# Designing a minibinder against a Roseateles FHA domain-containing protein

The target is an FHA domain-containing protein from unclassified Roseateles, possibly a single domain of it.

Target sequence: MDARAAAVIEVLGRDGQVRATHKLQAWPVSIGRSPDCDIVLDDSHLAATHARLSLDEAGGPQLALLPSLNGGQLGRRRLAAGESVALGAGAVFQLGATQLRLRRSSDALAPEQPLL

Starting binder: HLSKEEKIARHERIIALNERLKKAPEAERAPLRAEIKRLLEEEENGPDAKANFKMVEDGNLPPSELIKKADRLIAWAQARIAEYRQ

Folding the sequences together gives this model.
């Protein structure tokens, strides 16, 4: 197994369907409404740069919430601006009104694509 | 309260700065990125902004990543201008 196995972020629709897939090949990864972000979400509840994904020294992904009005959620846990949390494989988190899921790339080999 | 024309001009400036960034010597790229980010923050923080939106620092992004961002921002700004003109 390649120790550098890529992570993937899936953007989920309301029905849980994967609307988009983002391979994470370079870190850190910015997420927000601004076109300067690495993952750009069309969600009016998001700050320009709402969150950042980074790797700790052990290669574990971490989600940091940047300044925003709406923060985020990981499972039932509400996340405030300035907070950082570790993400496990398969974690589902919400930023603004958008749900995202962290996957290993092997688990996302055939992601669904929106027909839009 | 920016007018449609003022929004177009801001997006044209973002395009011009990114075009310049792609051709600039490496020493000039960091100041250009900072100015681009200020304009993006101003676009997001207009009269209805509800939070202090700050763009993250670039860190040690390689030049190829800065050029990729410049190309994405140019395309984005061109699309916004087209929308405002409709």
């Amino acid at each position: 197994m390649d120790a550098r196995a890529a992570a993937v972020i899936e953007v989920l629709g309301r029905d849980g369907q994967v609307r988009a897939t983002h391979k994470l090949q370079a870190w850190p990864v910015s997420i927000g409404r601004s076109p300067d972000c690495d993952i750009v979400l069309d969600d009016s509840h998001l700050a320009a740069t709402h969150a950042r994904l980074s790797l700790d020294e052990a290669g574990g992904p971490q989600l940091a919430l940047l300044p925003s009005l709406n923060g985020g959620q990981l499972g039932r846990r509400r996340l405030a601006a300035g907070e950082s949390v570790a993400l496990g494989a398969g974690a589902v988190f919400q930023l603004g009104a958008t749900q995202l899921r962290l996957r290993r790339s092997s688990d996302a080999l055939a992601p669904e694509q929106p027909l839009l | 309260h920016l007018s449609k024309e003022e929004k177009i001009a801001r997006h044209e400036r973002i395009i011009a700065l990114n075009e310049r960034l792609k051709k600039a010597p490496e020493a000039e790229r960091a100041p250009l990125r900072a100015e681009i980010k200020r304009l993006l923050e101003e676009e997001e923080n207009g009269p209805d902004a509800k939070a202090n939106f700050k763009m993250v620092e670039d860190g040690n992004l390689p030049p190829s990543e800065l050029i990729k961002k410049a190309d994405r921002l140019i395309a984005w700004a061109q699309a916004r201008i087209a929308e405002y003109r409709q």

All structures and outcomes here are computed predictions, not experimental measurements.

## Around target Pro35 and Ala48

Would you expect Phe53Leu to make a better or a worse binder?

Prediction: a worse one. Phe53, in the binder's loop, rests against target Ala47 and Ala48. With leucine, no reliable bound arrangement emerges, perhaps because it covers these small residues less well than a ring does.

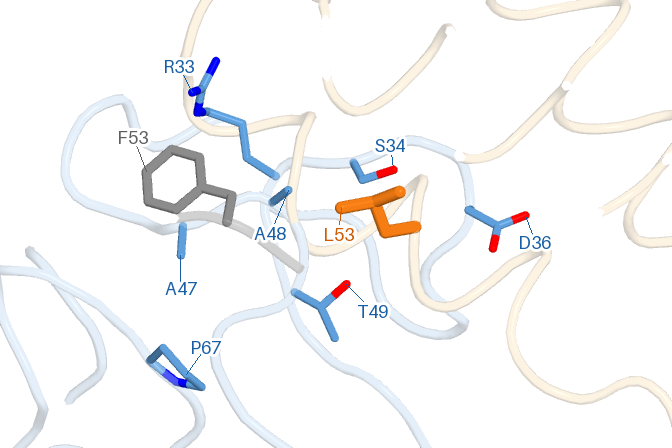
Phe53Leu near target Ala47 and Ala48, with the old side chain gray, the new one orange and target residues blue. In every panel, a dashed line is a polar contact in that particular model; the text goes by what most predictions agree on, which may be fewer bonds.

Would Trp76Met be worth keeping?

Prediction: no, binding declines. Trp76, on the binder's third helix, lies against target Pro35, whereas the methionine design cannot be placed with confidence. Aromatic faces pair well with proline rings, and a flexible chain is probably a poor substitute.

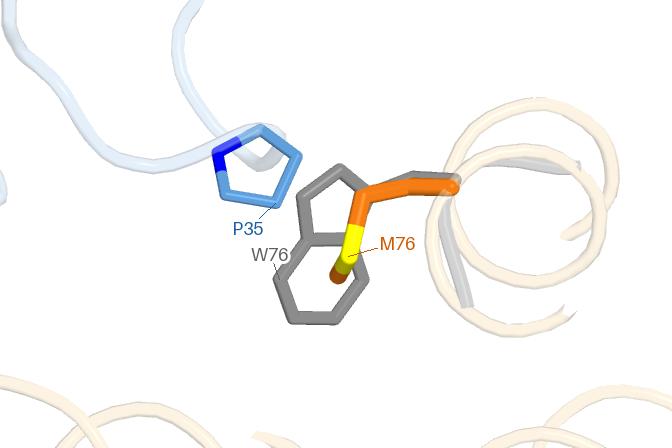
Trp76Met beside target Pro35.

Does Glu44Phe outperform the working design?

Prediction: yes, by a wide margin. Glu44, on the binder's second helix, forms a salt bridge with target Arg33 and touches Ala48. Phenylalanine gives up the charge but contacts target Arg33, Ser34, Pro35 and Ala48, suggesting that this patch favors nonpolar coverage. The binder shifts, its Lys69 settling against target Asp36 and its Arg72 hydrogen-bonding to the backbone of target Pro35. This becomes the working design.

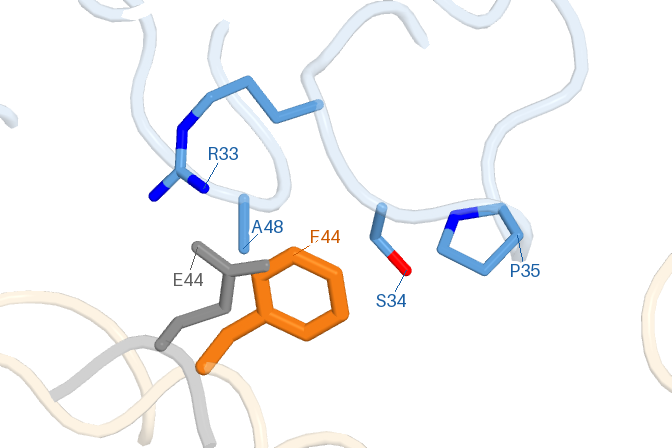
Glu44Phe among target Arg33, Ser34, Pro35 and Ala48.

## The binder's loop and neighboring helices

Does Glu57Tyr make the binder better or worse?

Prediction: much worse. Glu57, in the binder's loop, leans on target Pro28. Tyrosine leaves the docking uncertain, and the contacts do not reveal why. Evidently a nearby proline is no guarantee that a ring will help.

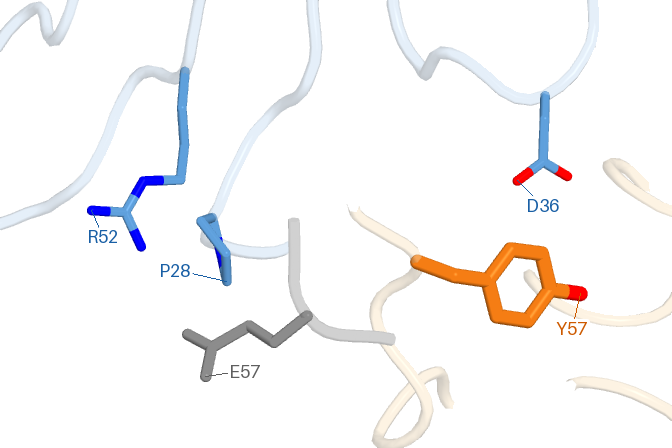
Glu57Tyr near target Pro28, Asp36 and Arg52.

If Lys54His/Val56Pro were adopted, would it be worth keeping?

Prediction: no, binding declines steeply. Neither lysine nor histidine at loop position 54 keeps a stable hold on the target, and proline, like Val56, touches target Thr49. These contacts leave the loss unexplained.

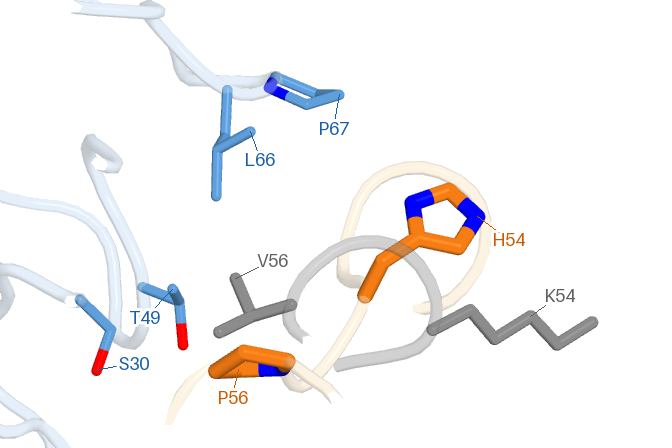
Lys54His/Val56Pro near target Ser30, Thr49, Leu66 and Pro67.

Can Lys54His/Leu73Ile beat the working design?

Prediction: no, it underperforms. His54 again has no lasting partner. On the third helix, isoleucine keeps the contacts of Leu73 with target Pro35 and Asp36, and binder Leu40 now also reaches Pro35. Isoleucine suits helices less well than leucine, but neither replacement can be singled out.

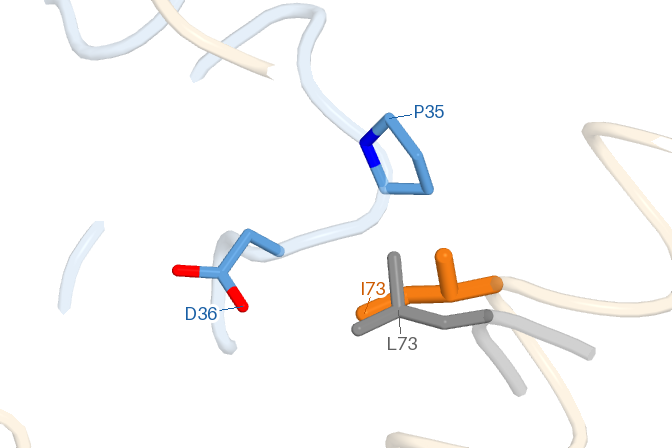
Leu73Ile beside target Pro35 and Asp36.

What about Val56Pro alone: better or worse?

Prediction: far worse. Valine sits against target Thr49, while the proline design finds no dependable position. Proline restricts the backbone and removes its amide hydrogen, which may distort the loop here.

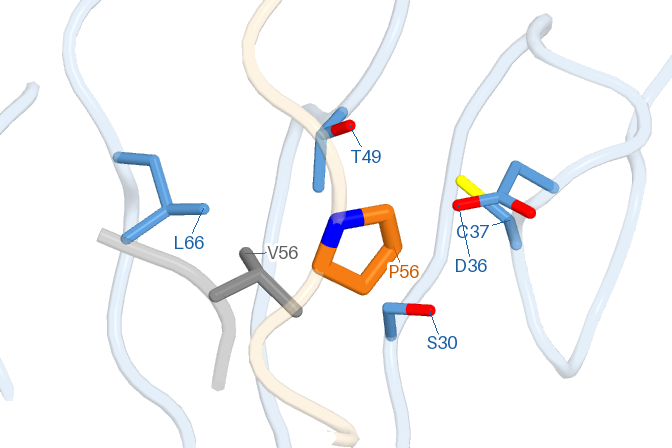
Val56Pro near target Ser30, Asp36 and Thr49.

Would Lys54His be worth adopting by itself?

Prediction: no, binding falls sharply. Lys54 has no persistent target contact to lose, yet with histidine the complex is no longer modelled convincingly. The cause may lie in the loop's own shape, though the contacts cannot tell us.

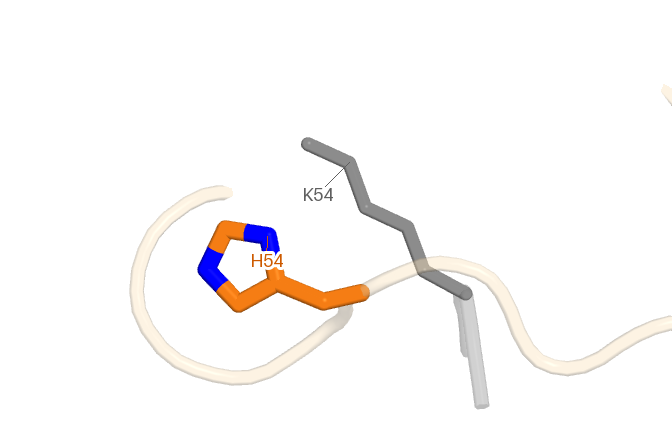
Lys54His, with no target residue close enough to draw.

Does Asn52Asp/Phe53Tyr outperform the working design?

Prediction: no, it falls behind. Binder Asn52 touches target Pro67 and hydrogen-bonds to its backbone, while Phe53 rests on target Ala48. Neither new residue holds a consistent contact. Aspartate cannot donate a side-chain hydrogen bond as asparagine can, which may matter in this arrangement, but the replacements are not separated.

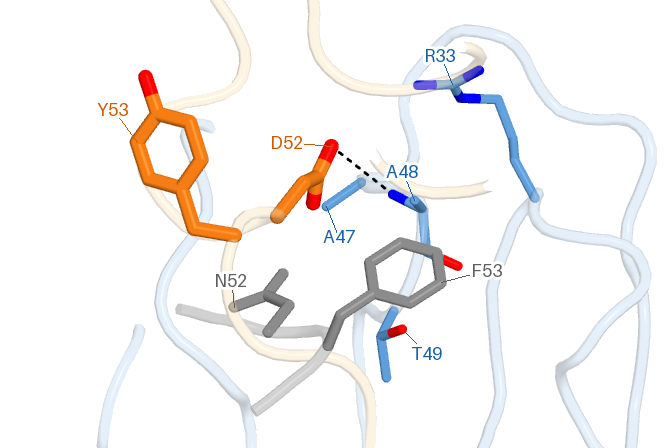
Asn52Asp/Phe53Tyr near target Ala47, Ala48 and Thr49.

Would you expect Phe53Tyr/Met55Pro to give a better or a worse binder?

Prediction: a better one. Tyr53 keeps the contact with target Ala48, extends to Ser34 and Asp36, and hydrogen-bonds to Asp36. Pro55, like the methionine here, makes no regular contact, but may stiffen the loop.

The binder shifts again. Its Ala51 and Asn52 form backbone-to-backbone hydrogen bonds with target Ala48 and Thr49, respectively, and its Val56 leaves Thr49 for target Ser30, Asp36 and Cys37. Binder Lys37 gains a salt bridge to target Asp36, while binder Arg33 and Lys69 lose theirs to Asp36 and Asp38. The credit is shared, and both replacements enter the working design.

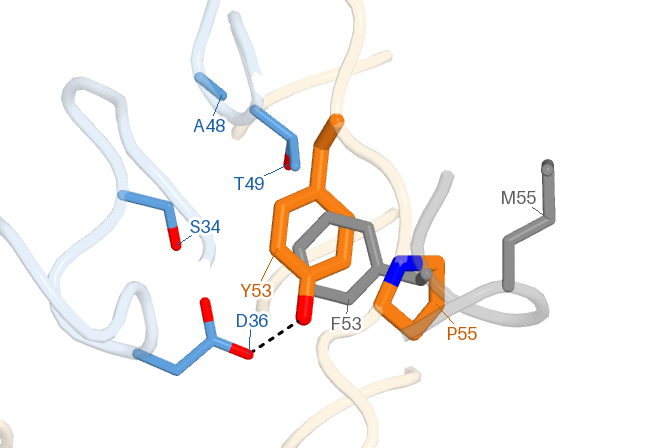
Phe53Tyr/Met55Pro near target Ser34, Asp36, Ala48 and Thr49.

## Around target Asp36 and Thr49

Would Phe44Lys/Val56Lys be worth keeping?

Prediction: no, binding declines severely. Binder Phe44 covers target Ser34, Pro35 and Ala48, and Val56 meets target Ser30, Asp36 and Cys37. With both lysines, no credible docking remains. Burying charges in place of nonpolar groups is probably costly, even near an aspartate, though either could be responsible.

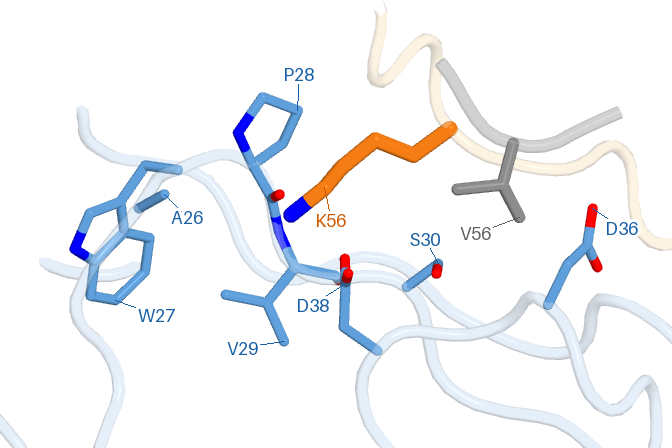
Val56Lys near target Pro28, Ser30, Asp36 and Asp38.

Does Leu40Tyr do better than the working design?

Prediction: no, it does far worse. Leu40, on the binder's second helix, sits against target Asp36. Tyrosine could in principle hydrogen-bond there, but the binder's placement becomes uncertain, possibly because the ring is too bulky.

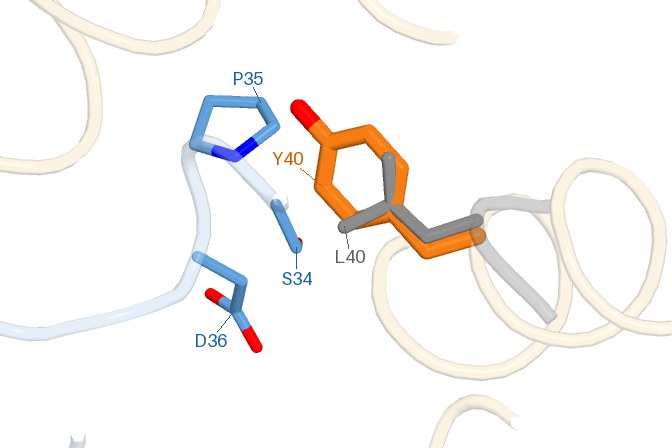
Leu40Tyr near target Ser34, Pro35 and Asp36.

In the present loop, does Lys54His make a better or a worse binder?

Prediction: a better one. Lys54 now touches target Thr49 and hydrogen-bonds to it through the binder's backbone. Histidine preserves this, adds contact with target Leu66 and Pro67, and hydrogen-bonds to the Pro67 backbone. Binder Asn52 moves from Pro67 to target Ser68, Glu57 meets target Pro28, and Asn60 bonds to the backbone of target Trp27, although the Lys37 salt bridge disappears.

The replacement that hurt earlier joins the working design, presumably because the repositioned loop now brings its ring within reach of the target.

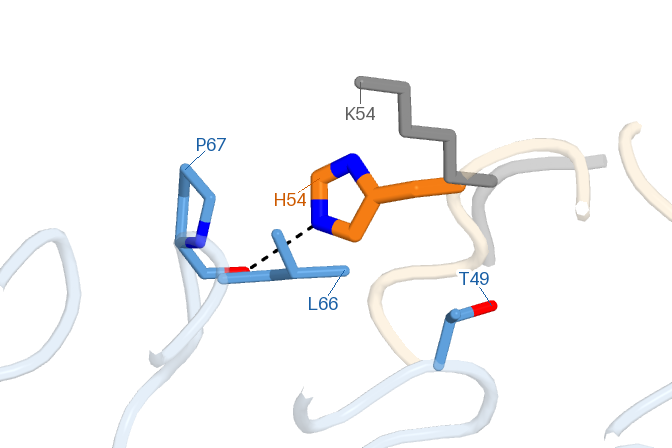
Lys54His beside target Thr49, Leu66 and Pro67.

Is there anything to gain from Phe44Tyr/Asn52Asp?

Prediction: not especially; binding barely changes. Binder Tyr44 keeps target Ser34 and Ala48 but loses Pro35. Asp52 retains both the contact with target Ser68 and the backbone bond to Thr49, which needs no particular side chain. Binder Arg33 regains its salt bridge with target Asp36. Small effects may cancel, and the working design stays unchanged.

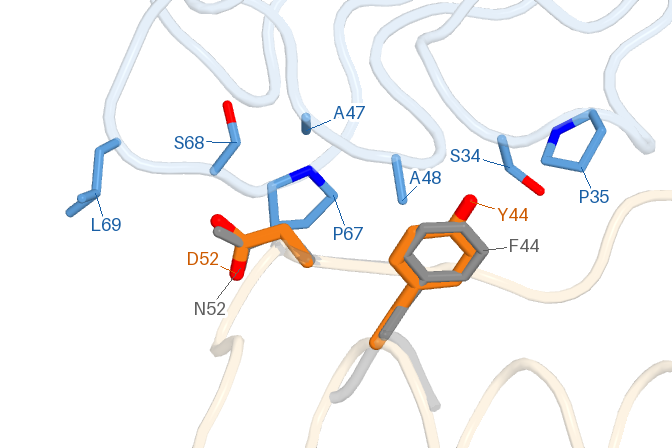
Phe44Tyr/Asn52Asp near target Ser34, Pro35, Ala48 and Ser68.

Does Val56Tyr outperform the working design?

Prediction: no, it underperforms. Tyrosine keeps target Ser30, trades valine's packing on Asp36 and Cys37 for Thr49, and hydrogen-bonds to the Asp36 backbone. Binder Arg33 pairs with target Asp36 and Leu61 meets target Ala26, but binder Glu57 and Asn60 lose target Pro28 and Trp27. The larger ring may displace that stretch of loop.

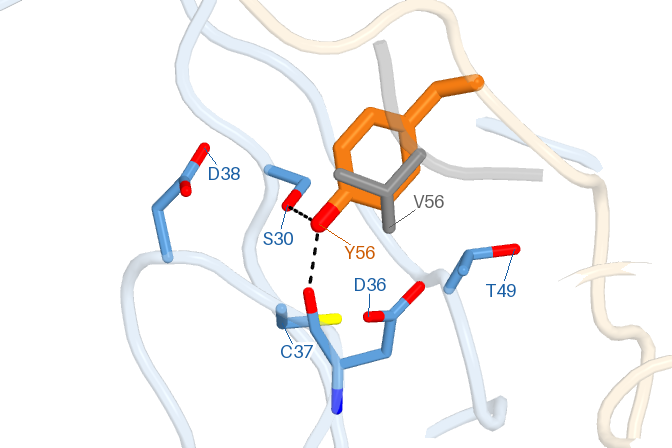
Val56Tyr among target Ser30, Asp36, Cys37 and Thr49.

Does the reversion Tyr53Phe leave the binder better or worse?

Prediction: much worse. Removing only the hydroxyl costs the hydrogen bond to target Asp36, and the ring no longer stays against Ser34, Asp36 or Ala48. Binder Ala51 and His54 lose their bonds to target Ala48 and Pro67, and Asn52 leaves Ser68, although binder Arg33 recovers its salt bridge. The hydroxyl appears to anchor the loop in this arrangement.

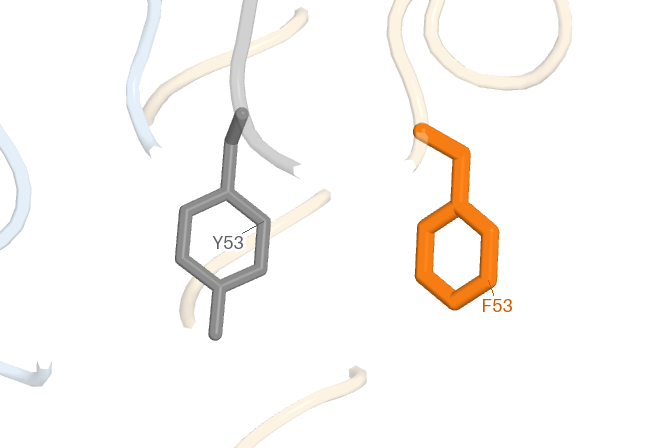
Tyr53Phe, with no target residue near enough to show.

## Around target Gln25 and Ala26

If Leu61Trp were adopted, would it be worth keeping?

Prediction: yes, binding improves. Leu61, in the binder's loop, only grazes target Ala26 and Asp38. Tryptophan lies against both and against Gln25, its broad ring probably covering surface that leucine leaves open. Binder Val56 moves from target Asp36 and Cys37 to Pro28 and Arg52. Tyr53 stops packing on target Asp36 but keeps its hydrogen bond, and binder Arg33 re-forms its salt bridge there. The replacement is kept.

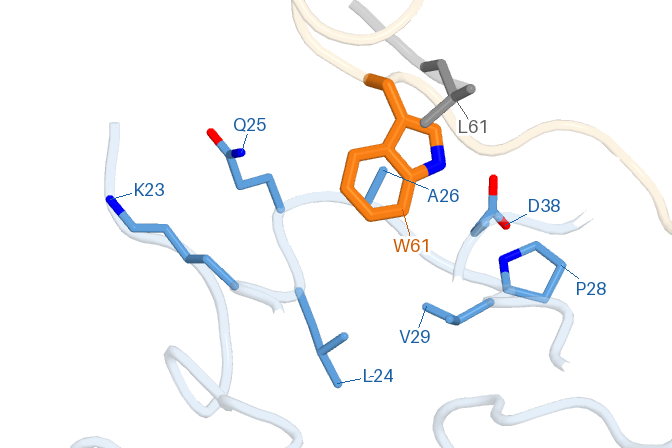
Leu61Trp near target Gln25, Ala26 and Asp38.

## What this target wants

The best design carries Glu44Phe/Phe53Tyr/Lys54His/Met55Pro/Leu61Trp. It is predicted to bind far better than the starting binder, with a confidently modelled interface.

Final binder: HLSKEEKIARHERIIALNERLKKAPEAERAPLRAEIKRLLEEEFNGPDAKANYHPVEDGNWPPSELIKKADRLIAWAQARIAEYRQ

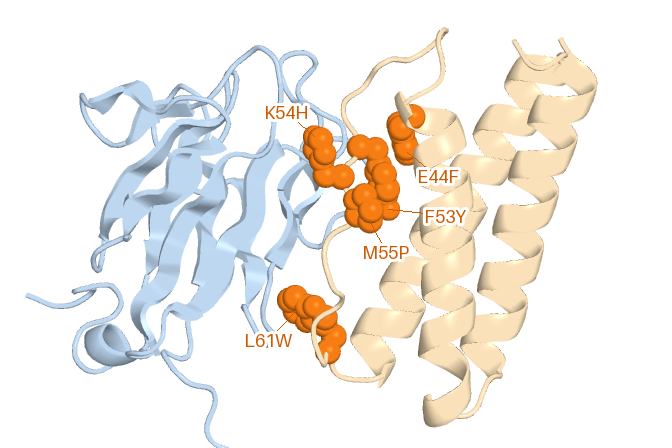
The final complex, with the target pale blue, the binder pale orange and side chains that differ from the start as orange spheres.

The predictions favor surrounding the target's Ser34 to Asp36 stretch with aromatic rings at binder positions 44 and 76 and leucines at 40 and 73. Binder Arg33 and Lys69 supply salt bridges to target Asp36 and Asp38, and Arg72 bonds to the backbone of target Pro35 and Cys37.

In the binder's loop, they favor Tyr53, introduced alongside Pro55, for its hydrogen bond to target Asp36, and backbone pairing of positions 51 and 52 with target Ala48 and Thr49. Histidine suits position 54 once the loop brings it to target Leu66 and Pro67. Position 56 does best with compact valine, and 61 with broad tryptophan.

They argue against tyrosine at 40, 56 or 57, proline at 56, paired lysines at 44 and 56, and giving up the rings at 53 or 76. Above all, they favor judging each replacement in its setting, since the same side chain can hurt in one loop arrangement and help in another.